# Designing a three-helix minibinder against ribosome-recycling factor

The target is ribosome-recycling factor, a protein that helps take bacterial ribosomes apart after translation ends. The chain modelled here may be one domain of it.

Target sequence: MINQEIKNTNIKMKQSFKSFKKSFMKLQTGRASVNILDNIMVIYYDKLVPLKKISHITVENYYTLKISVFDQSSKNNIKKAIVQSNLGLNPIDDKNNILINIPQLTEERRKKFIKIAKLNAENSRISVRNQRKDKKIFIKKLIKNNKINKDEEHFLLKEIQNITNKYIKKIDNFLKKKEKELMKF

The starting design was a 71-residue minibinder.

Starting design: MSLKEIAEEIIAKYAGEPYYVLYAKAAQGALEYARKELGLKPGTKEEQREAQKALDEIWKEVKKILRELAQ

It has three helices. A short loop around Ala15 to Pro18 leads into helix 2, which begins near Tyr19, and a second loop containing Gly43 leads into helix 3, which starts near Lys45 and runs almost to the end of the chain. How this design sat on the target was unclear: the model gave no placement reliable enough to assign contacts. Every structure and every binding outcome below was computed, not measured at the bench. "The template" means the best design so far, and each mutant was built from it and compared with it.

## 1. p.Leu31His

This edit replaced a leucine in the binder's helix 2 with histidine. What Leu31 touched could not be said, because the template had no dependable pose.

The mutant was predicted to weaken binding, and the template stayed as it was. His31 could not be placed reliably either, so the contacts do not explain the result. Histidine is more polar than leucine, which would matter if this position faced a greasy surface, but that is only an inference.

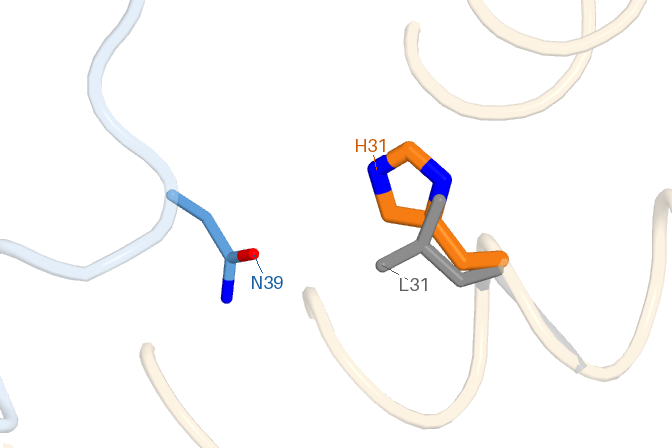
Close-up of p.Leu31His, old side chain gray and new one orange, with the target's Asn39 in blue. Each close-up shows one of several predicted models, with close polar atoms joined by dashes; some don't hold up in repeat predictions, and the text doesn't count them.

## 2. p.Tyr23Leu + p.Ala27Phe

Both edits fell in helix 2, one removing an aromatic ring and the other adding one. Neither Tyr23 nor Ala27 had a trustworthy contact in the template.

This mutant scored below the template and was set aside. Leu23 and Phe27 also lacked a reliable placement, so the structures offer no explanation, and the two edits cannot be told apart.

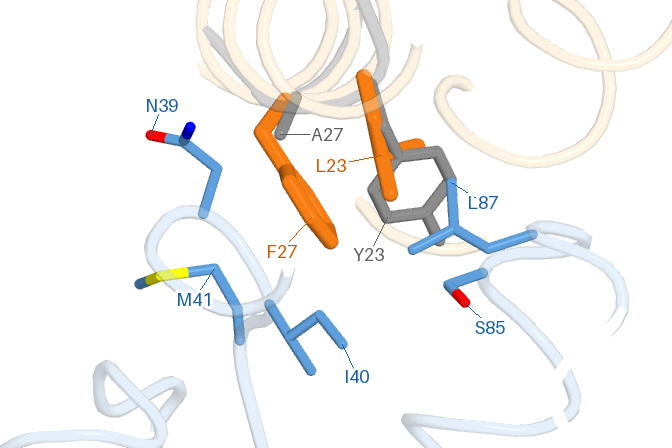
Close-up of p.Tyr23Leu and p.Ala27Phe, with the target's Asn39, Ile40, Met41, Ser85 and Leu87.

## 3. p.Gln48Met + p.Arg49Glu

These neighbors lie near the start of helix 3. One edit exchanged a polar side chain for a nonpolar one, and the other reversed a charge. Neither original residue had a contact that could be trusted.

The mutant outperformed the template in silico and became the new template. Met48 now lay against the target's Tyr44 and Tyr45, while Glu49 made no lasting contact. Methionine's nonpolar side chain probably suits the two tyrosines, but the edits arrived together and the gain cannot be assigned to either.

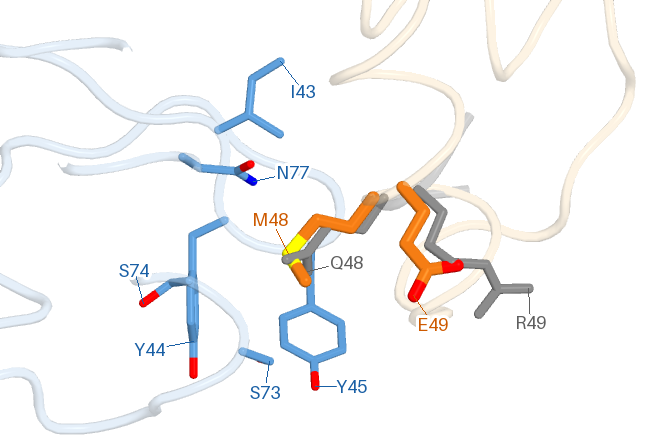
Close-up of p.Gln48Met and p.Arg49Glu, with the target's Ile43, Tyr44, Tyr45, Ser73, Ser74 and Asn77.

## 4. p.Tyr20Thr + p.Gly43Val

In the new template, Tyr20 at the start of helix 2 rested against the target's Asn39 and Ser85. Gly43, in the loop before helix 3, only grazed the target's Tyr45 and Asp46. The edits shortened the first side chain and added bulk at the second.

The mutant was a far poorer predicted binder, and the template was kept. Neither Thr20 nor Val43 could be placed with confidence. Threonine lacks the broad ring of tyrosine, which may have cost contact area, though the valine could equally be responsible.

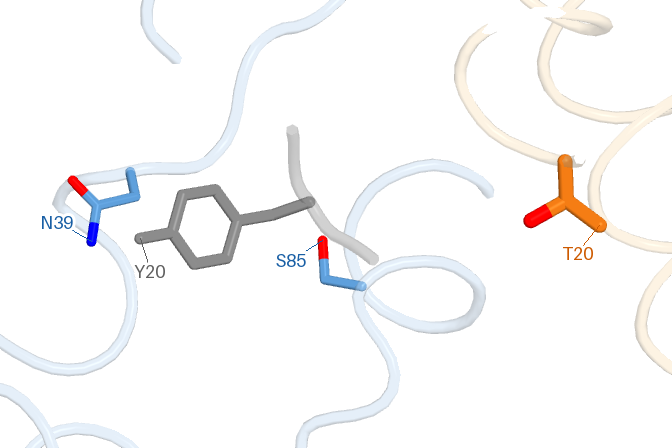
Close-up of p.Tyr20Thr, the mutant laid onto the earlier design's pose, with the target's Asn39 and Ser85.

## 5. p.Glu47Arg

Glu47, in helix 3, sat against the target's Asp46, placing two negative charges side by side. This single edit reversed the binder's charge.

The mutant was predicted to strengthen binding, and it became the template. Arg47 formed a salt bridge with Asp46, and the likely reason for the gain is that repulsion gave way to attraction. Elsewhere, the backbones of Ala15 and Gly43 gained hydrogen bonds to the target's Ser127 and Asp46, while Arg35 lost its hydrogen bond to the backbone of Asp46.

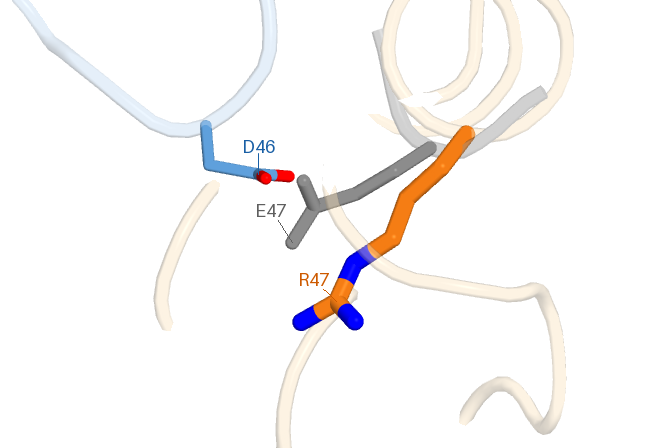
Close-up of p.Glu47Arg, the old binder laid onto the new pose, with the target's Asp46.

## 6. p.Glu17Asp + p.Ala51Leu

Glu17, in the loop before helix 2, lightly brushed the target's Ser19 and Asn123. Ala51, in helix 3, nestled against the target's Ile43. The first edit shortened an acidic side chain and the second enlarged a small nonpolar one.

The mutant scored far below the template, which remained in place. Leu51 still met Ile43, but Asp17 had no stable contact. Ala27 lost the target's Leu48, and Met48 lost Tyr44 and Ser73, although Arg47 gained packing against Asp46. The larger leucine may have crowded its surroundings, but the pair leaves that unproven.

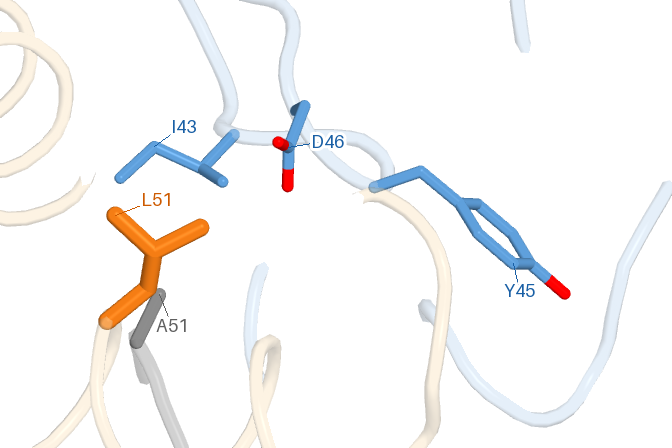
Close-up of p.Ala51Leu, with the target's Ile43, Tyr45 and Asp46.

## 7. p.Gln28Val + p.Gly43Val

Gln28, in helix 2, made only slight contact with the target's Leu48. Gly43 now gave a hydrogen bond from its backbone to the target's Asp46. Both positions received valine.

In silico, the mutant underperformed the template by a wide margin and was not carried forward. Neither valine had a dependable placement, and the Gly43 hydrogen bond was no longer seen. Valine is bulkier than glycine and may not fit this loop, an idea that agrees with the earlier mutant carrying the same edit. Both times, however, it had a partner.

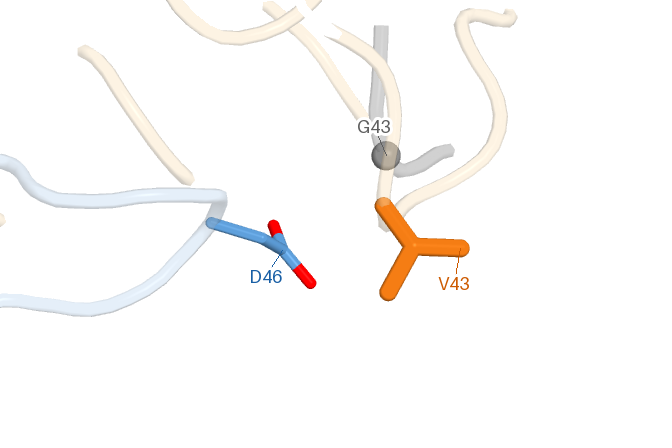
Close-up of p.Gly43Val, with the target's Asp46.

## 8. p.Met48Glu + p.Leu69Gln

Met48 lay across the target's Tyr44, Tyr45 and Ser73. Leu69, near the end of helix 3, contacted the target's Ile126. Both edits replaced nonpolar side chains with polar ones.

The mutant scored level with the template, so the template did not change. Glu48 kept Tyr45, adding a hydrogen bond to its backbone, but no longer reached Tyr44 or Ser73. Gln69 stayed against Ile126. Glu17 and Lys45 gained hydrogen bonds to the target's Ser19 and Ser73, and Pro18 reached Ser23, while Asp56 lost its packing on Lys80. The new polar contacts may have offset the lost ones.

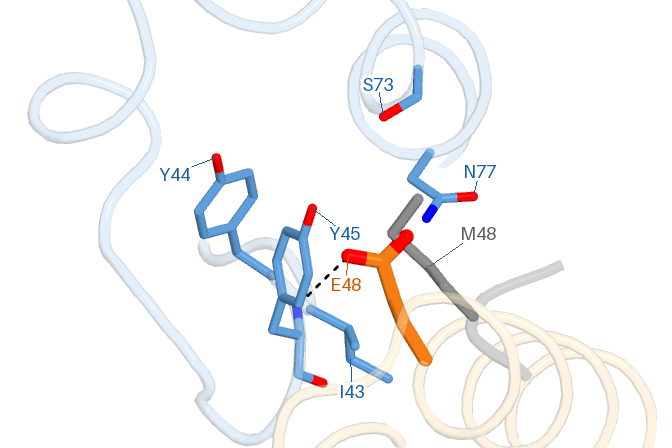
Close-up of p.Met48Glu, with the target's Ile43, Tyr44, Tyr45, Ser73 and Asn77.

## 9. p.Tyr20Ala + p.Ala70Leu

Tyr20 was still against the target's Asn39 and Ser85. Ala70, close to the end of helix 3, touched the target's Glu122. One edit cut a side chain back and the other extended one.

The mutant was predicted to weaken binding, and the template was retained. Ala20 scarcely reached Asn39 and Ser85, whereas Leu70 kept Glu122 and added Ile126. That extra contact did not rescue the design. Loss of the tyrosine's large surface is a plausible cause, though the pair was not separated.

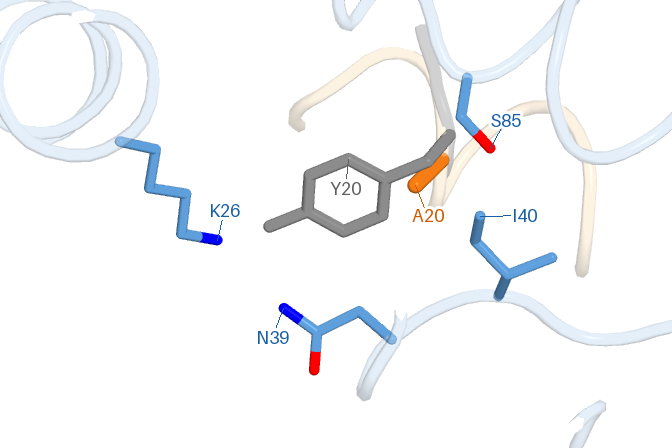
Close-up of p.Tyr20Ala, with the target's Lys26, Asn39, Ile40 and Ser85.

## 10. p.Ile11Val + p.Trp59Phe

Ile11, in helix 1, made marginal contact with the target's Asn130. Trp59, in helix 3, both packed against the target's Gln84 and hydrogen-bonded to it. Each edit trimmed a nonpolar side chain.

This mutant was a better predicted binder and became the template. Val11 had no steady contact. Phe59 kept the packing on Gln84 but gave up the hydrogen bond, and Gln52 gained contact with the target's Lys80. These changes do not clearly account for the improvement, nor do they show which edit mattered.

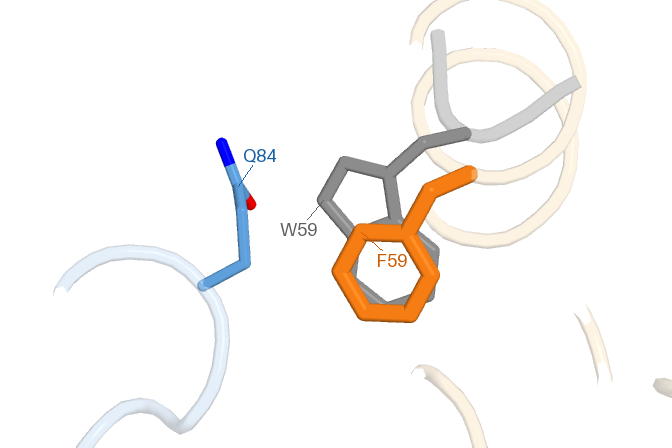
Close-up of p.Trp59Phe, with the target's Gln84.

## 11. p.Lys45Tyr + p.Ala51Val

Lys45, at the start of helix 3, lay along the target's Tyr45 and Ser73, and Ala51 again met Ile43. The edits put an aromatic ring in place of a flexible charged chain and a branched side chain in place of a small one.

The mutant scored far below the template and was dropped. Neither new residue could be placed reliably. Both are bulkier in shape than what they replaced, so crowding is possible, but the cause could lie with either.

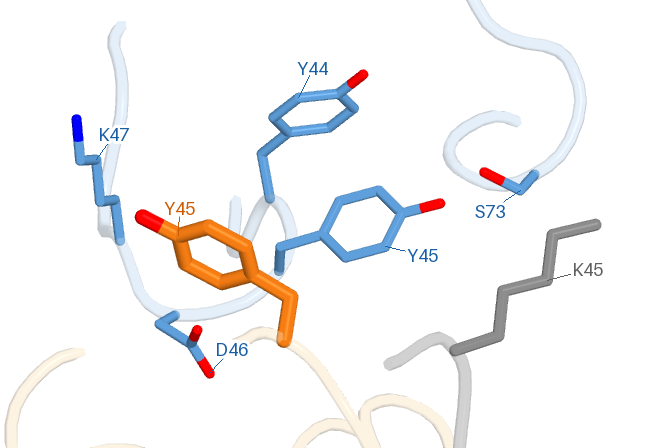
Close-up of p.Lys45Tyr, the mutant laid onto the earlier design's pose, with the target's Tyr44, Tyr45, Asp46, Lys47 and Ser73.

## 12. p.Ala15Ser

Ala15, in the loop after helix 1, lightly touched the target's Asn123, Ile126, Ser127 and Asn130. The edit added one small polar group.

Predicted binding was essentially unchanged, and the template stayed. Ser15 made the same faint contacts with the same four residues, which fits so small a change at the margin of the interface.

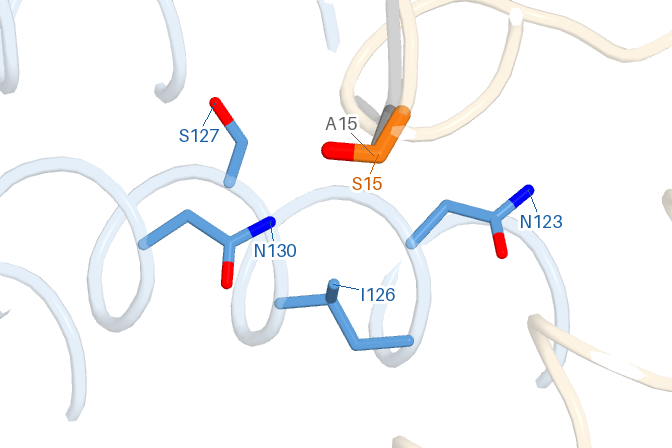
Close-up of p.Ala15Ser, with the target's Asn123, Ile126, Ser127 and Asn130.

## 13. p.Met48Ala + p.Leu69Gln

Met48 still covered the target's Tyr44, Tyr45 and Ser73, and Leu69 rested on Ile126. Here the first edit shortened the side chain, while the second was one seen before.

The mutant was a much poorer predicted binder, leaving the template in place. Ala48 retained only Tyr45, and Gln69 lost its stable contact. Lys45 also lost Ser73, and Gln52 exchanged packing on Lys80 for a hydrogen bond to the target's Asn77. Alanine probably offers too little surface to the tyrosines, but Gln69 may have contributed.

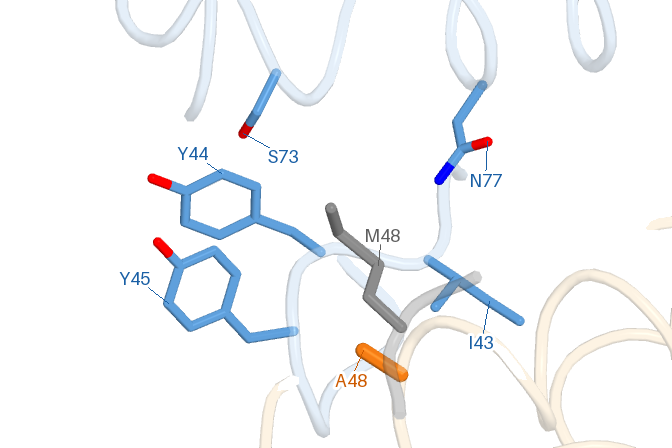
Close-up of p.Met48Ala, with the target's Ile43, Tyr44, Tyr45, Ser73 and Asn77.

## 14. p.Tyr19Asn + p.Gln52Ser

Tyr19, at the start of helix 2, contacted the target's Ser85, Asn86 and Leu119. Gln52, in helix 3, packed against Asn77 and Lys80. Both edits introduced smaller polar side chains.

In silico, the mutant underperformed the template, which was kept. Asn19 held only Asn86, and Ser52 hydrogen-bonded to Asn77 but lost Lys80. Lys45, Ala51 and Ala70 also lost their contacts with Ser73, Ile43 and Glu122. Reduced side-chain surface is the likely common factor, with the two edits' shares unknown.

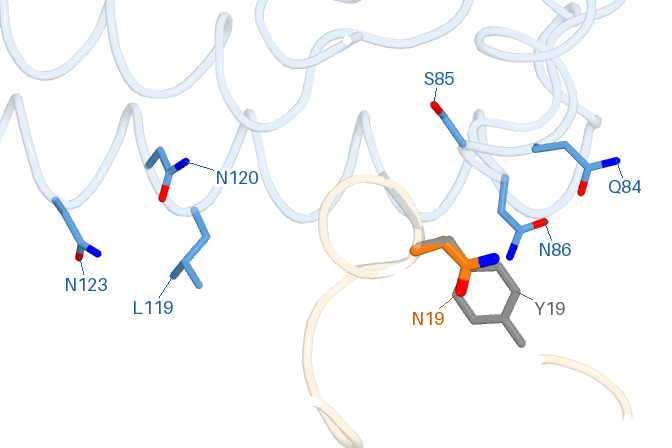
Close-up of p.Tyr19Asn, with the target's Gln84, Ser85, Asn86, Leu119, Asn120 and Asn123.

## 15. p.Leu31Met + p.Ala51Leu

Leu31, in helix 2, now had a clear position against the target's Ile43, Asp46, Lys47 and Leu48. Ala51 sat on Ile43 as before. Both edits kept the side chains nonpolar.

The mutant scored below the template and was not adopted. Met31 kept Lys47 and Leu48 but lost Ile43 and Asp46, while Leu51 still met Ile43. Methionine's more flexible chain may fit less well here, though Leu51 could share the blame.

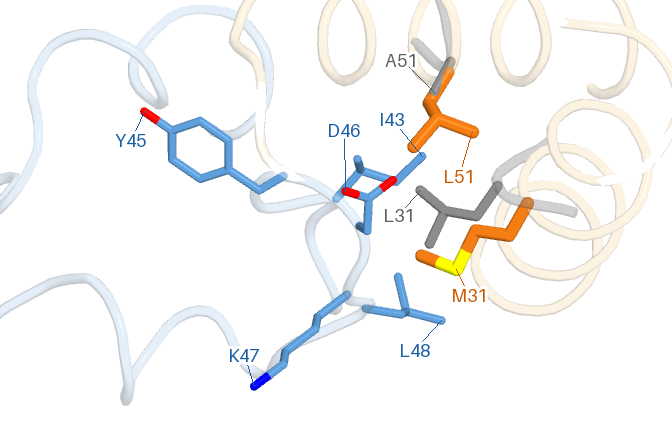
Close-up of p.Leu31Met and p.Ala51Leu, with the target's Ile43, Tyr45, Asp46, Lys47 and Leu48.

## 16. p.Met48Gln

Met48 held its place over the target's Tyr44, Tyr45 and Ser73. This edit, made alone, restored the glutamine of the starting design.

The mutant was predicted to weaken binding, so methionine stayed in the template. Gln48 kept both tyrosines and gained a hydrogen bond to the backbone of Tyr45, but it lost Ser73, and Gln52 lost Lys80. The extra polar contact apparently did not repay the loss of nonpolar surface.

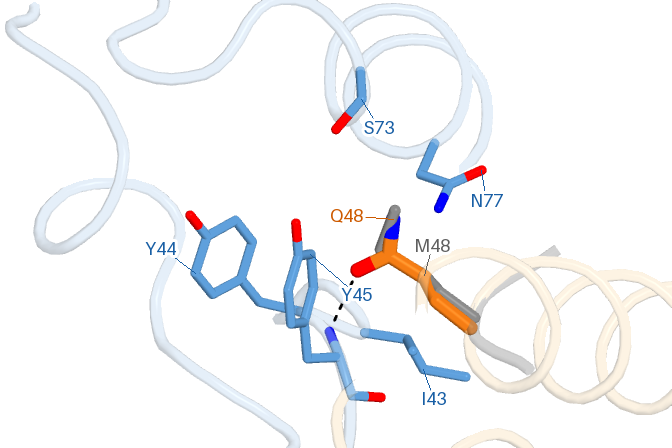
Close-up of p.Met48Gln, with the target's Ile43, Tyr44, Tyr45, Ser73 and Asn77.

## 17. p.Leu55Lys + p.Asp56Glu

Leu55, midway along helix 3, packed against the target's Ile43. Its neighbor Asp56 lay against Lys80 and formed a salt bridge with it. The edits put a charge at the first position and lengthened the acid at the second.

The mutant was a far poorer predicted binder, and the template stood. Neither new residue had a reliable placement. A charged lysine is a poor match for Ile43, which may explain much of the loss, but the longer acid was never tested by itself.

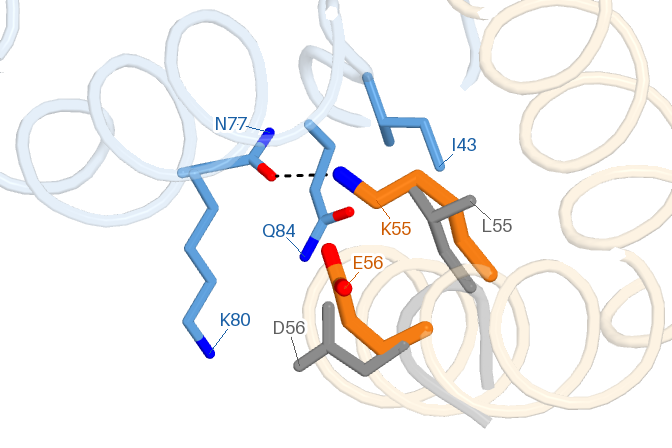
Close-up of p.Leu55Lys and p.Asp56Glu, with the target's Ile43, Asn77, Lys80 and Gln84.

## The best design and what this target wants

The overall best was the p.Ile11Val + p.Trp59Phe mutant, which also carried Arg47, Met48 and Glu49 from earlier rounds. It scored far above the starting design, and its predicted interface was confident.

Final design: MSLKEIAEEIVAKYAGEPYYVLYAKAAQGALEYARKELGLKPGTKERMEEAQKALDEIFKEVKKILRELAQ

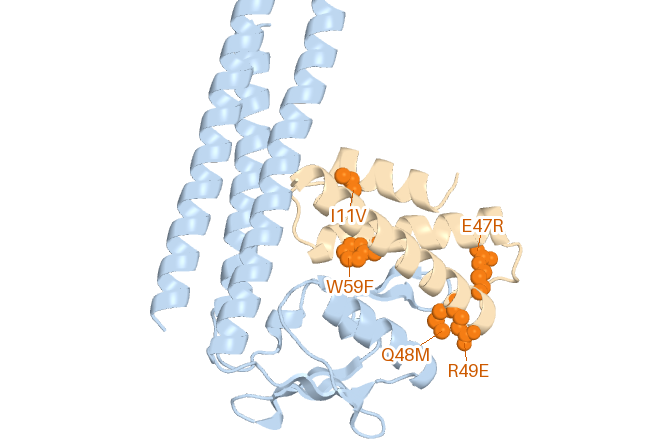
The whole final complex, target pale blue and binder pale orange, with the side chains that differ from the start as orange spheres.

The predictions favor a binder that lays helices 2 and 3 over the target's Ile43 to Leu48 stretch and the nearby helix containing Ser73, Asn77, Lys80 and Gln84. At the center, Ala27, Leu31, Ala51 and Leu55 surround Ile43 and want nonpolar side chains. Leucine is the best supported choice at 31: histidine scored worse alone, and methionine did so alongside another edit. Small alanine is favored at 51, where leucine and valine appeared only in losing pairs.

Charge matters around this core. Arg47 opposite Asp46 is the clearest case, since that edit was tested alone. Asp56 pairs with Lys80, and the predictions give no reason to change it. Position 48 favors methionine over glutamine, again from a single edit. Alanine did badly there in a pair, yet glutamate held level in another, so a polar residue is not always ruled out.

At the start of helix 2, Tyr19 and Tyr20 supply broad surfaces to Ser85, Asn86, Leu119 and Asn39, and every mutant that shrank either one lost ground, always with a second edit present. Gly43 is best left as glycine, with the same caution. Phe59 is compatible with Gln84 even without tryptophan's hydrogen bond, while the edge at Ala15 tolerates serine.

What to avoid, on these predictions, is a negative charge facing Asp46, a charge against Ile43, added bulk at Gly43 or Ala51, and trading wide side-chain contact for a lone hydrogen bond.